Our target was a CENP-V/GFA domain-containing protein from Alphaproteobacteria, possibly just one domain of it, and our binder was a nanobody. Nothing here was measured at the bench: the structures and binding outcomes are all predictions.

The target: MSDSTIHSGGCNCGALRLEARGAPKRVGLCHCQTCRRQSGSAYSAFVVWDRDRVTISGPAHMWRAATEQRHFCPNCGAPVFALDGGPEIEVRLGCLDAAPSGLVPGYELWVGRREHWAVPVEHAAQYPRNRDDGGSPPLSDPVQ

The starting nanobody, numbered sequentially rather than by an antibody scheme: EVQLVESGGGLVQAGGSLRLSCVASGITIGDGFYAWYRQPPGNERDWVATIFDGGTKYADSVKGRFTVSRDNAKNTLYLQMNSLEPEDTATYYCWDIIRQIWGQGTLVTVSS

Folding the sequences together gives this model.
Amino acid sequence: MSDSTIHSGGCNCGALRLEARGAPKRVGLCHCQTCRRQSGSAYSAFVVWDRDRVTISGPAHMWRAATEQRHFCPNCGAPVFALDGGPEIEVRLGCLDAAPSGLVPGYELWVGRREHWAVPVEHAAQYPRNRDDGGSPPLSDPVQ
Amino acid sequence: EVQLVESGGGLVQAGGSLRLSCVASGITIGDGFYAWYRQPPGNERDWVATIFDGGTKYADSVKGRFTVSRDNAKNTLYLQMNSLEPEDTATYYCWDIIRQIWGQGTLVTVSS
């Protein structure tokens, strides 16, 4: 209840912005194929808040992936956030204005796809798939 | 001005049913992202259900008892609540997830 921190961020061109209030619920890395392709990186770093803690302004286009809508700026293309119909929002850590952000991943997903040169985050839980092993089926190539 | 106005709340006995409505003005609901939240007395707001272009999702506490739907001809969202329990007592709000607009709320009281 003491956390009045504001985390601001957005896309490259400034059209799509967000502000997240308070401490995030969790911070993670995902090595799955969808996250690799959408980020254009070997993995995606992301931050989760309750959806009602995050204010979004400006235009966003979305792409409907297998389990979530992934939102990006229509002007500059930057991926910024994702929604899955639940009560949370996933924000791309790289979109936060503060760099370094001070946020540390507590877990990594799909670790069998981690590049051999990448070192696991110390003390982060290492998951072979998503955090809910009984939830979604394995994505045999979720970027269909 | 975009507004969401909930209605349909009231007093109902445990086991009963209610249907809540959320009428939108100033915007067309379409296939957009909308949620129902509830705030029990003295507690924080809890997510109940979402309707969006990918379908519907429900909190575990209401799954199987509540159904969210929309009627685009009437520009209205609905929450059908069946098998109500005293723990369902709360003020219910509809929320435009993308525009972040809340309704004023409608009170549901479930008596034992």

The nanobody sat across two neighbouring patches. Its Phe33, Trp47, Thr50, Phe52 and Lys57 gathered around the target's Leu83 and the loop from Asp84 to Pro87, with its Phe33 and Asp53 reaching the target's Gln69. From CDR3, Trp95, Ile97 and Gln100 met the target's short helix at Arg51 and Asp52 and the strand at Thr55 and Ile56. A script chose the mutations, and each variant was built on and compared with the best design so far, the incumbent.

## Variant 1: W95H

We began in CDR3, where Trp95 lay against the target's Arg51 and Asp52. W95H was predicted to be severely damaging, and we kept the starting design. The model could not place this variant with confidence. Histidine's small ring probably could not replace the broad indole face, a good partner for arginine.

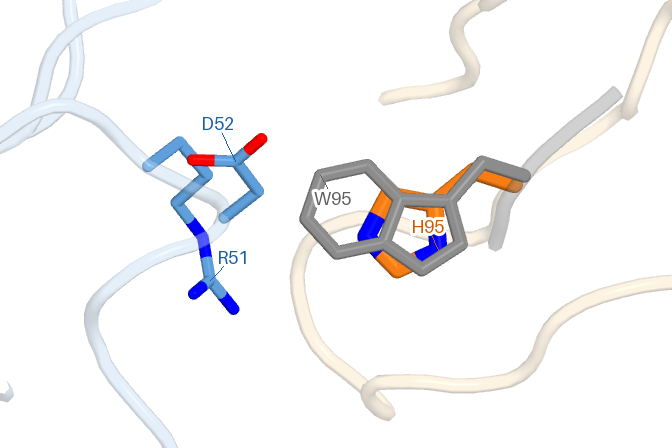
W95H beside the target's Arg51 and Asp52, with the old side chain gray, the new one orange and target residues blue. These views use one predicted model apiece and draw its polar contacts as dashes; the text follows the consensus of the predictions, so the two can differ.

## Variant 2: I97M

Ile97 rested on the target's Arg51 and hydrogen-bonded to it through the backbone. With I97M, predicted affinity rose sharply, giving us a new incumbent. Methionine kept both interactions, while the binder's Asp53 lost its hydrogen bond to the target's Gln69. An unbranched chain may have fitted better, but the contacts did not explain the gain.

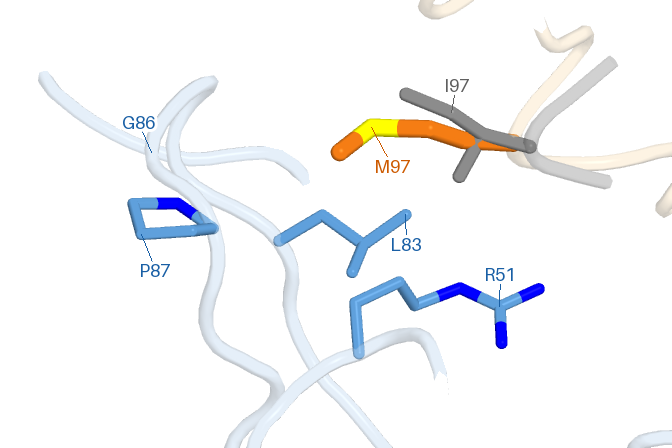
I97M with the target's Arg51, Leu83, Gly86 and Pro87.

## Variant 3: Q100K

Next came Q100K, at a glutamine that touched the target's Ile56 and hydrogen-bonded to its backbone. By the model, this variant was far less likely to bind, and no reliable arrangement emerged. Lysine cannot accept a hydrogen bond as glutamine can, and the target's nearby Arg51 may have repelled it.

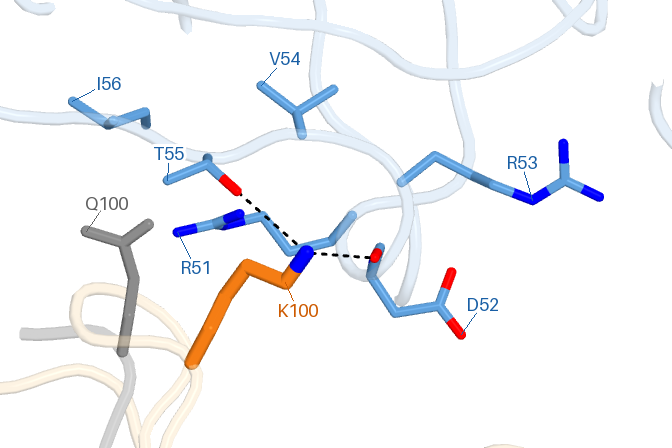
Q100K alongside the target's Arg51 through Ile56.

## Variant 4: F33N, T50S, K57R

Here three mutations came together. Phe33 had covered the target's Gln69, Leu83, Asp84 and Gly85. Thr50 and Lys57 both leaned on Gly85 and hydrogen-bonded to the loop's backbone, with Lys57 also forming a salt bridge to Asp84.

The variant underperformed in silico and was set aside. Arg57 preserved lysine's interactions, but Ser50 kept only its hydrogen bond, and Asn33 made just one, to Gln69. Lost nonpolar packing was a plausible cause, though we could not single out a mutation.

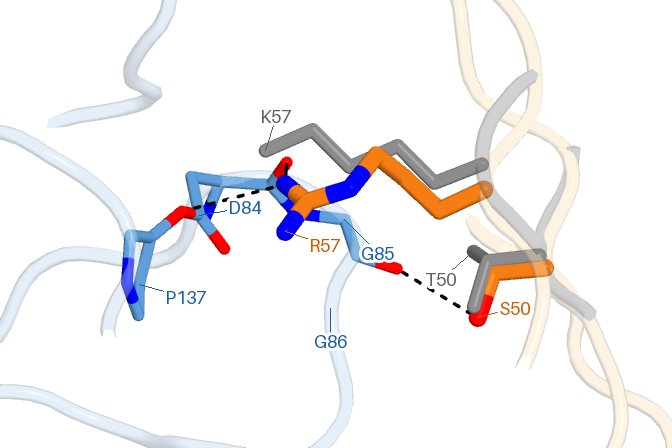
K57R and T50S near the target's Asp84, Gly85 and Gly86.

## Variant 5: K57Y

K57Y replaced the lysine that gripped the target's Asp84, by both charge and backbone, and lay over Gly85. Predicted affinity fell steeply, with no dependable docking. The likely reason was that a neutral, rigid ring could not reproduce the salt bridge.

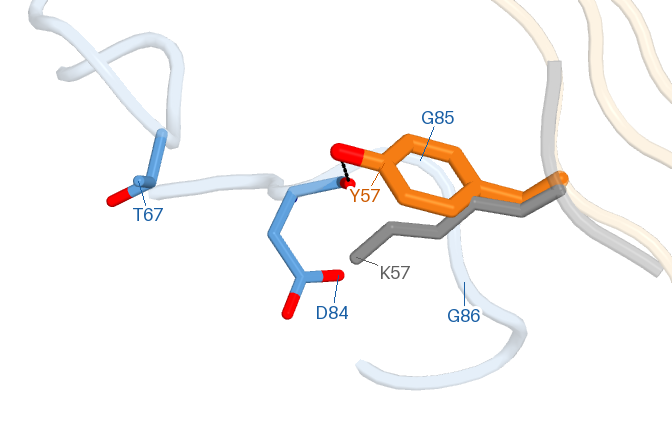
K57Y with the target's Thr67, Asp84, Gly85 and Gly86.

## Variant 6: F52Y

In the incumbent, Phe52 touched only the target's Gly85. F52Y was predicted to be tolerated, without advantage, so phenylalanine stayed. Tyrosine added packing on Asp84 and a hydrogen bond to its backbone. Perhaps that bond merely repaid the cost of taking a hydroxyl out of water.

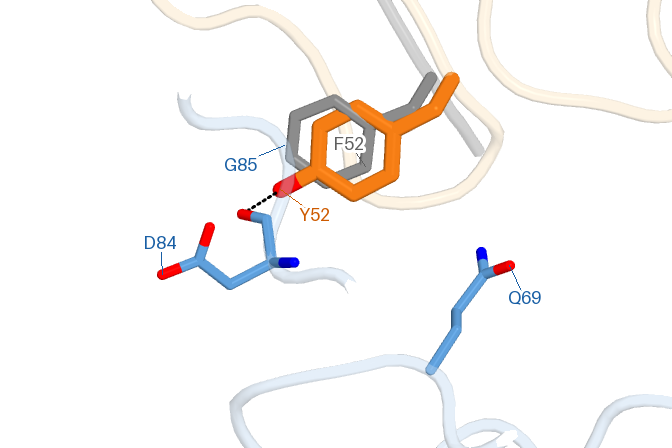
F52Y near the target's Gln69, Asp84 and Gly85.

## Variant 7: F52K, D53Q, W95H

This combination changed Phe52, on the target's Gly85; Asp53, now salt-bridged to the target's Arg64; and Trp95, on the target's Arg51 and Asp52. It underperformed badly in silico, leaving no trustworthy complex. W95H had done the same alone, so we learned little about the other two mutations.

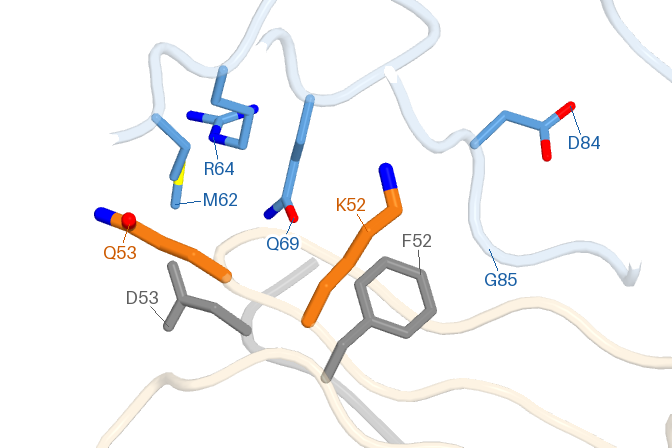
F52K and D53Q with the target's Arg64, Gln69, Asp84 and Gly85.

## Variant 8: F33M

Back in CDR1, Phe33 spanned the target's Gln69, Leu83, Asp84 and Gly85. F33M was predicted to be advantageous, and this variant became the incumbent. Methionine held all of those contacts except Asp84. So a shorter list of contacts was no handicap, perhaps because a flexible nonpolar chain settled against Leu83 more comfortably than a ring.

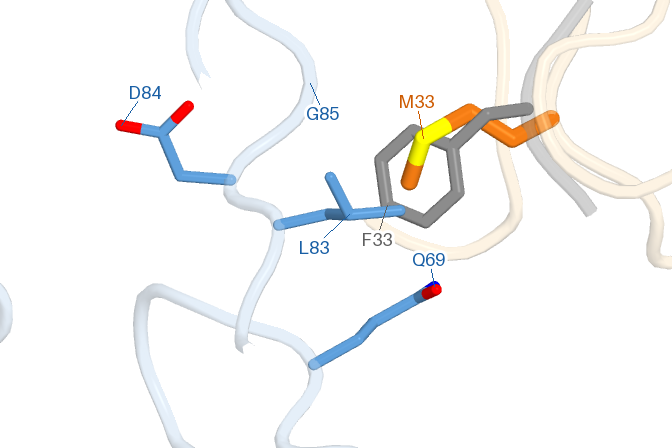
F33M against the target's Gln69, Leu83, Asp84 and Gly85.

## Variant 9: M33E, T50N, D53Y

Before these mutations, Met33 sat on the target's Gln69, Leu83 and Gly85, Thr50 held Gly85, and Asp53 paired with Arg64. The variant was much less likely to bind, by the model, and we dropped it.

Yet it made plenty of interactions. Glu33 formed a salt bridge to the target's Arg51, Asn50 hydrogen-bonded to the Gly85 and Gly86 backbone, and Tyr53 reached Met62, Arg64 and Gln69. These may not have made up for losing methionine's packing, but the three effects could not be separated.

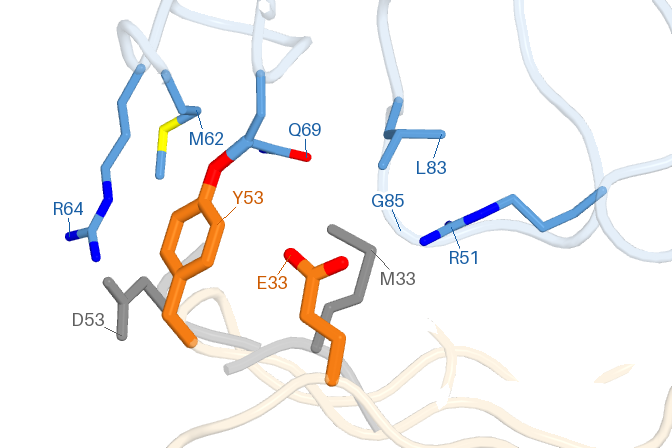
D53Y and M33E among the target's Arg51, Met62, Arg64, Gln69 and Leu83.

## Variant 10: Q100E

Q100E put an acid in place of the amide that held the target's Ile56. Predicted affinity was essentially unchanged, and the incumbent stood. Glutamate retained the bond to the Ile56 backbone, touched Thr55 and added a salt bridge to Arg51. The retained hydrogen bond seemed to matter more than the new charge pair.

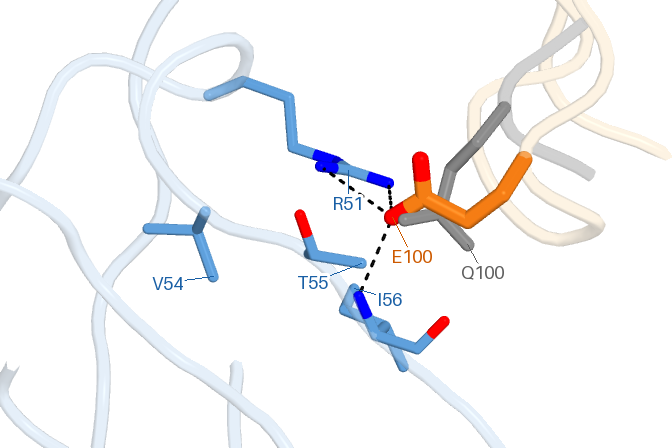
Q100E with the target's Arg51, Thr55 and Ile56.

## Variant 11: T50S

Thr50 pressed on the target's Gly85 and hydrogen-bonded to its backbone. T50S on its own performed about equally in silico and was not adopted. Serine kept the bond, although both it and the binder's Lys57 stopped packing on Gly85. Apparently threonine's methyl group was dispensable.

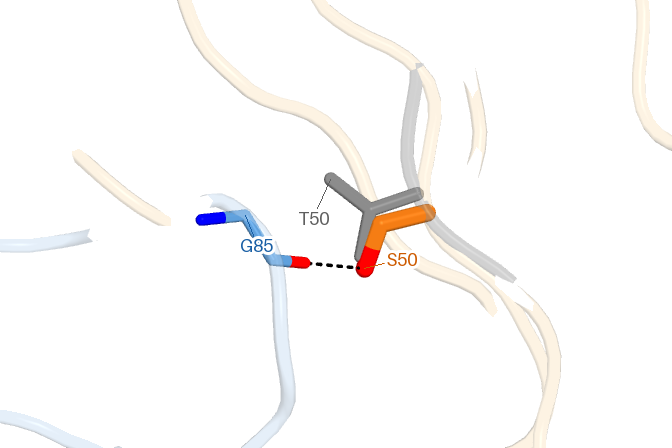
T50S next to the target's Gly85.

## Variant 12: Q100I

With Q100I, a branched hydrocarbon replaced the glutamine bonded to the target's Ile56. The mutation was predicted to be highly damaging. Isoleucine touched Arg51 and Thr55 but lost Ile56 altogether. Taken with lysine and glutamate, this suggested that position 100 needed a hydrogen-bond acceptor for the strand's backbone.

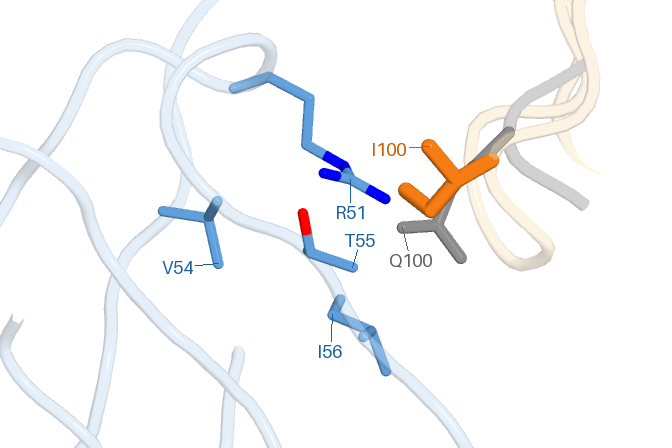
Q100I near the target's Arg51, Thr55 and Ile56.

## Variant 13: F52W, D53Y, G54L

Now consider three adjacent CDR2 residues. Phe52 touched the target's Gly85, Asp53 paired with Arg64, and Gly54 had no lasting contact. Predicted affinity rose, and all three mutations passed into the new incumbent.

Trp52 stretched across the target's Glu68, Gln69, Asp84 and Gly85. Tyr53 lay on Arg64 and Gln69 and hydrogen-bonded to the backbone of Ala65 and Glu68, while Leu54 met Thr67. The binder's Asp31 took over the salt bridge to Arg64. Covering this additional loop probably helped, though the credit belonged to the set.

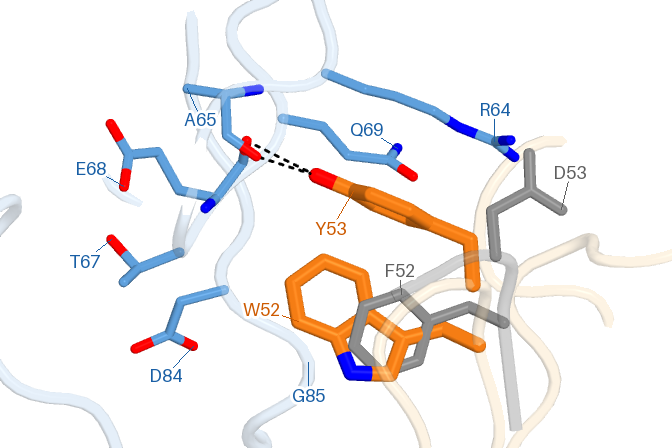
F52W and D53Y with the target's Arg64, Ala65, Glu68, Gln69, Asp84 and Gly85.

## Variant 14: G32E, M33Y, W95Q

Gly32 only grazed the target's Arg64, Met33 lay on Gln69, Leu83 and Gly85, and Trp95 covered Arg51 and Asp52. Mutating all three made the nanobody far less likely to bind, by the model.

Glu32 still hardly reached Arg64. Tyr33 gained hydrogen bonds to the Gly85 and Gly86 backbone but left Gln69, as did the binder's Trp52. Gln95 held nothing consistently, and the binder's Tyr37 came off the target's Asp52. Given W95H, losing Trp95 was a natural suspect, though not isolated here.

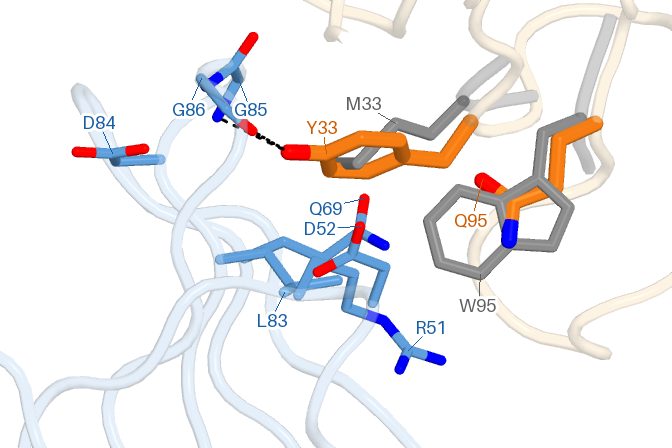
M33Y and W95Q with the target's Arg51, Asp52, Leu83, Gly85 and Gly86.

## Variant 15: I98G

Ile98 just brushed the target's Arg51, Gln69, His71 and Leu83. I98G underperformed the incumbent in silico. Glycine made no persistent contact, so those light touches may have added up, or the extra flexibility may have loosened CDR3.

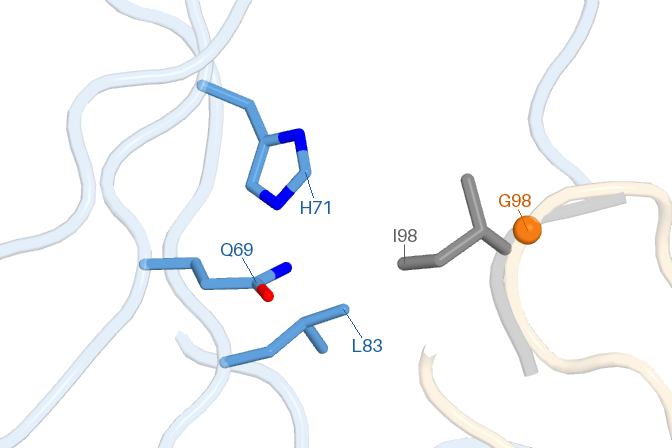
I98G near the target's Gln69, His71 and Leu83.

## Variant 16: K57R

We then saw K57R alone, at the lysine holding the target's Asp84 and Gly85. It was predicted to be tolerated but no better, and lysine remained. Arginine reproduced the salt bridge, hydrogen bond and packing, suggesting that either long, positive side chain would serve. With T50S also neutral, suspicion in variant 4 shifted to F33N, although the backgrounds differed.

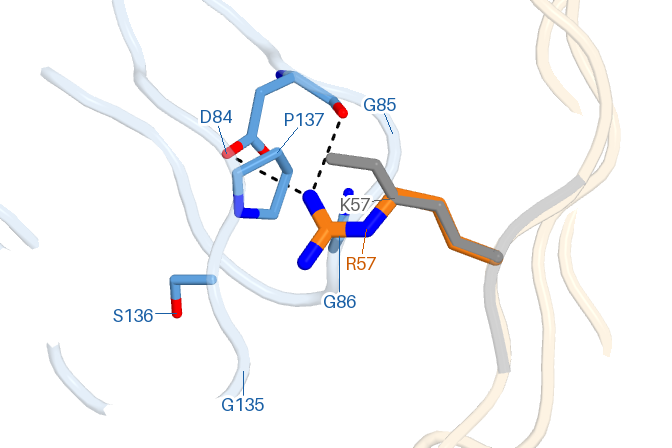
K57R with the target's Asp84, Gly85 and Gly86.

## Variant 17: W52L

Trp52 linked the target's Glu68 and Gln69 with Asp84 and Gly85. After W52L, predicted affinity dropped a long way, so tryptophan stayed. Leucine reached only Gly85. Being hydrophobic was apparently not enough, and a broad aromatic face seemed necessary to span the two loops.

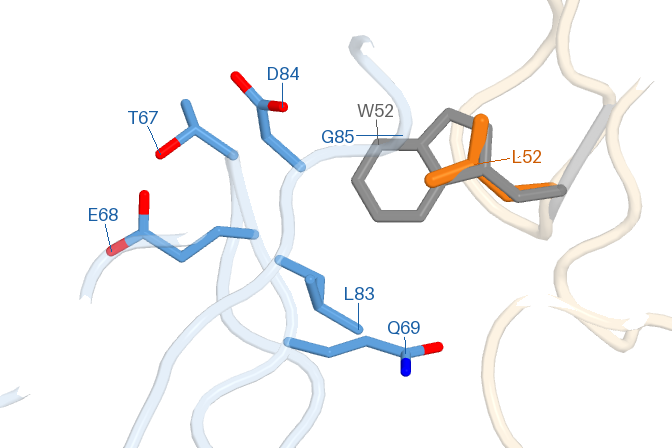
W52L among the target's Glu68, Gln69, Asp84 and Gly85.

## Variant 18: D31W, G32S, L54D

Asp31 held the target's Arg64 by a salt bridge and a backbone hydrogen bond, Gly32 skimmed the same arginine, and Leu54 rested on Thr67. Together, these mutations were predicted to be damaging and were not kept.

Neither Trp31 nor Ser32 found a stable partner. Asp54 picked up the salt bridge to Arg64, but the Thr67 contact went, the binder's Trp52 left the target's Glu68 and Gln69, and its Tyr37 left the target's Asp52. Relocating the charge apparently did not offset the lost packing.

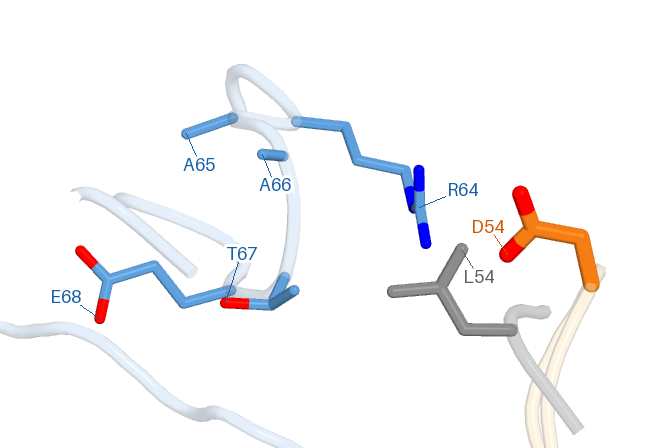
L54D beside the target's Arg64 through Glu68.

## What this target wants

The best design overall was variant 13, carrying F33M, F52W, D53Y, G54L and I97M. It far outperformed the start in silico, with a confidently modelled interface.

Its sequence: EVQLVESGGGLVQAGGSLRLSCVASGITIGDGMYAWYRQPPGNERDWVATIWYLGTKYADSVKGRFTVSRDNAKNTLYLQMNSLEPEDTATYYCWDMIRQIWGQGTLVTVSS

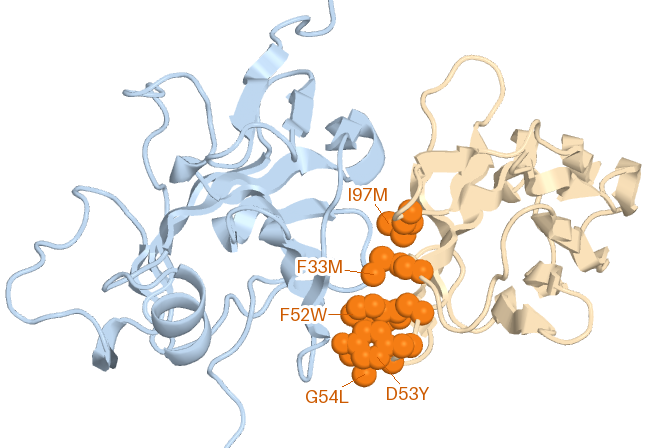
The final complex, with the target pale blue, the binder pale orange and side chains that differ from the start as orange spheres.

At the target's helix and strand, the predictions favored tryptophan at binder position 95 and methionine at 97, both on Arg51, with Ile98 alongside. They also favored glutamine or glutamate at 100 for the Ile56 backbone.

Around the target's Leu83, Asp84 and Gly85, they favored methionine at 33, a small hydroxyl side chain at 50, and lysine or arginine at 57. Toward the stretch from Arg64 to Gln69, they favored tryptophan at 52, accompanied by Tyr53 and Leu54, with Asp31 pairing with Arg64. The framework's Tyr37, Glu44 and Trp47 also made contacts but were never varied.

The predictions argued against shrinking Trp52, Trp95 or Ile98, removing the positive charge at 57, or putting lysine or isoleucine at 100. Polar residues at 33 also looked unpromising, though they appeared only in combinations. Above all, the model favored keeping well-fitted packing over trading it for new polar contacts.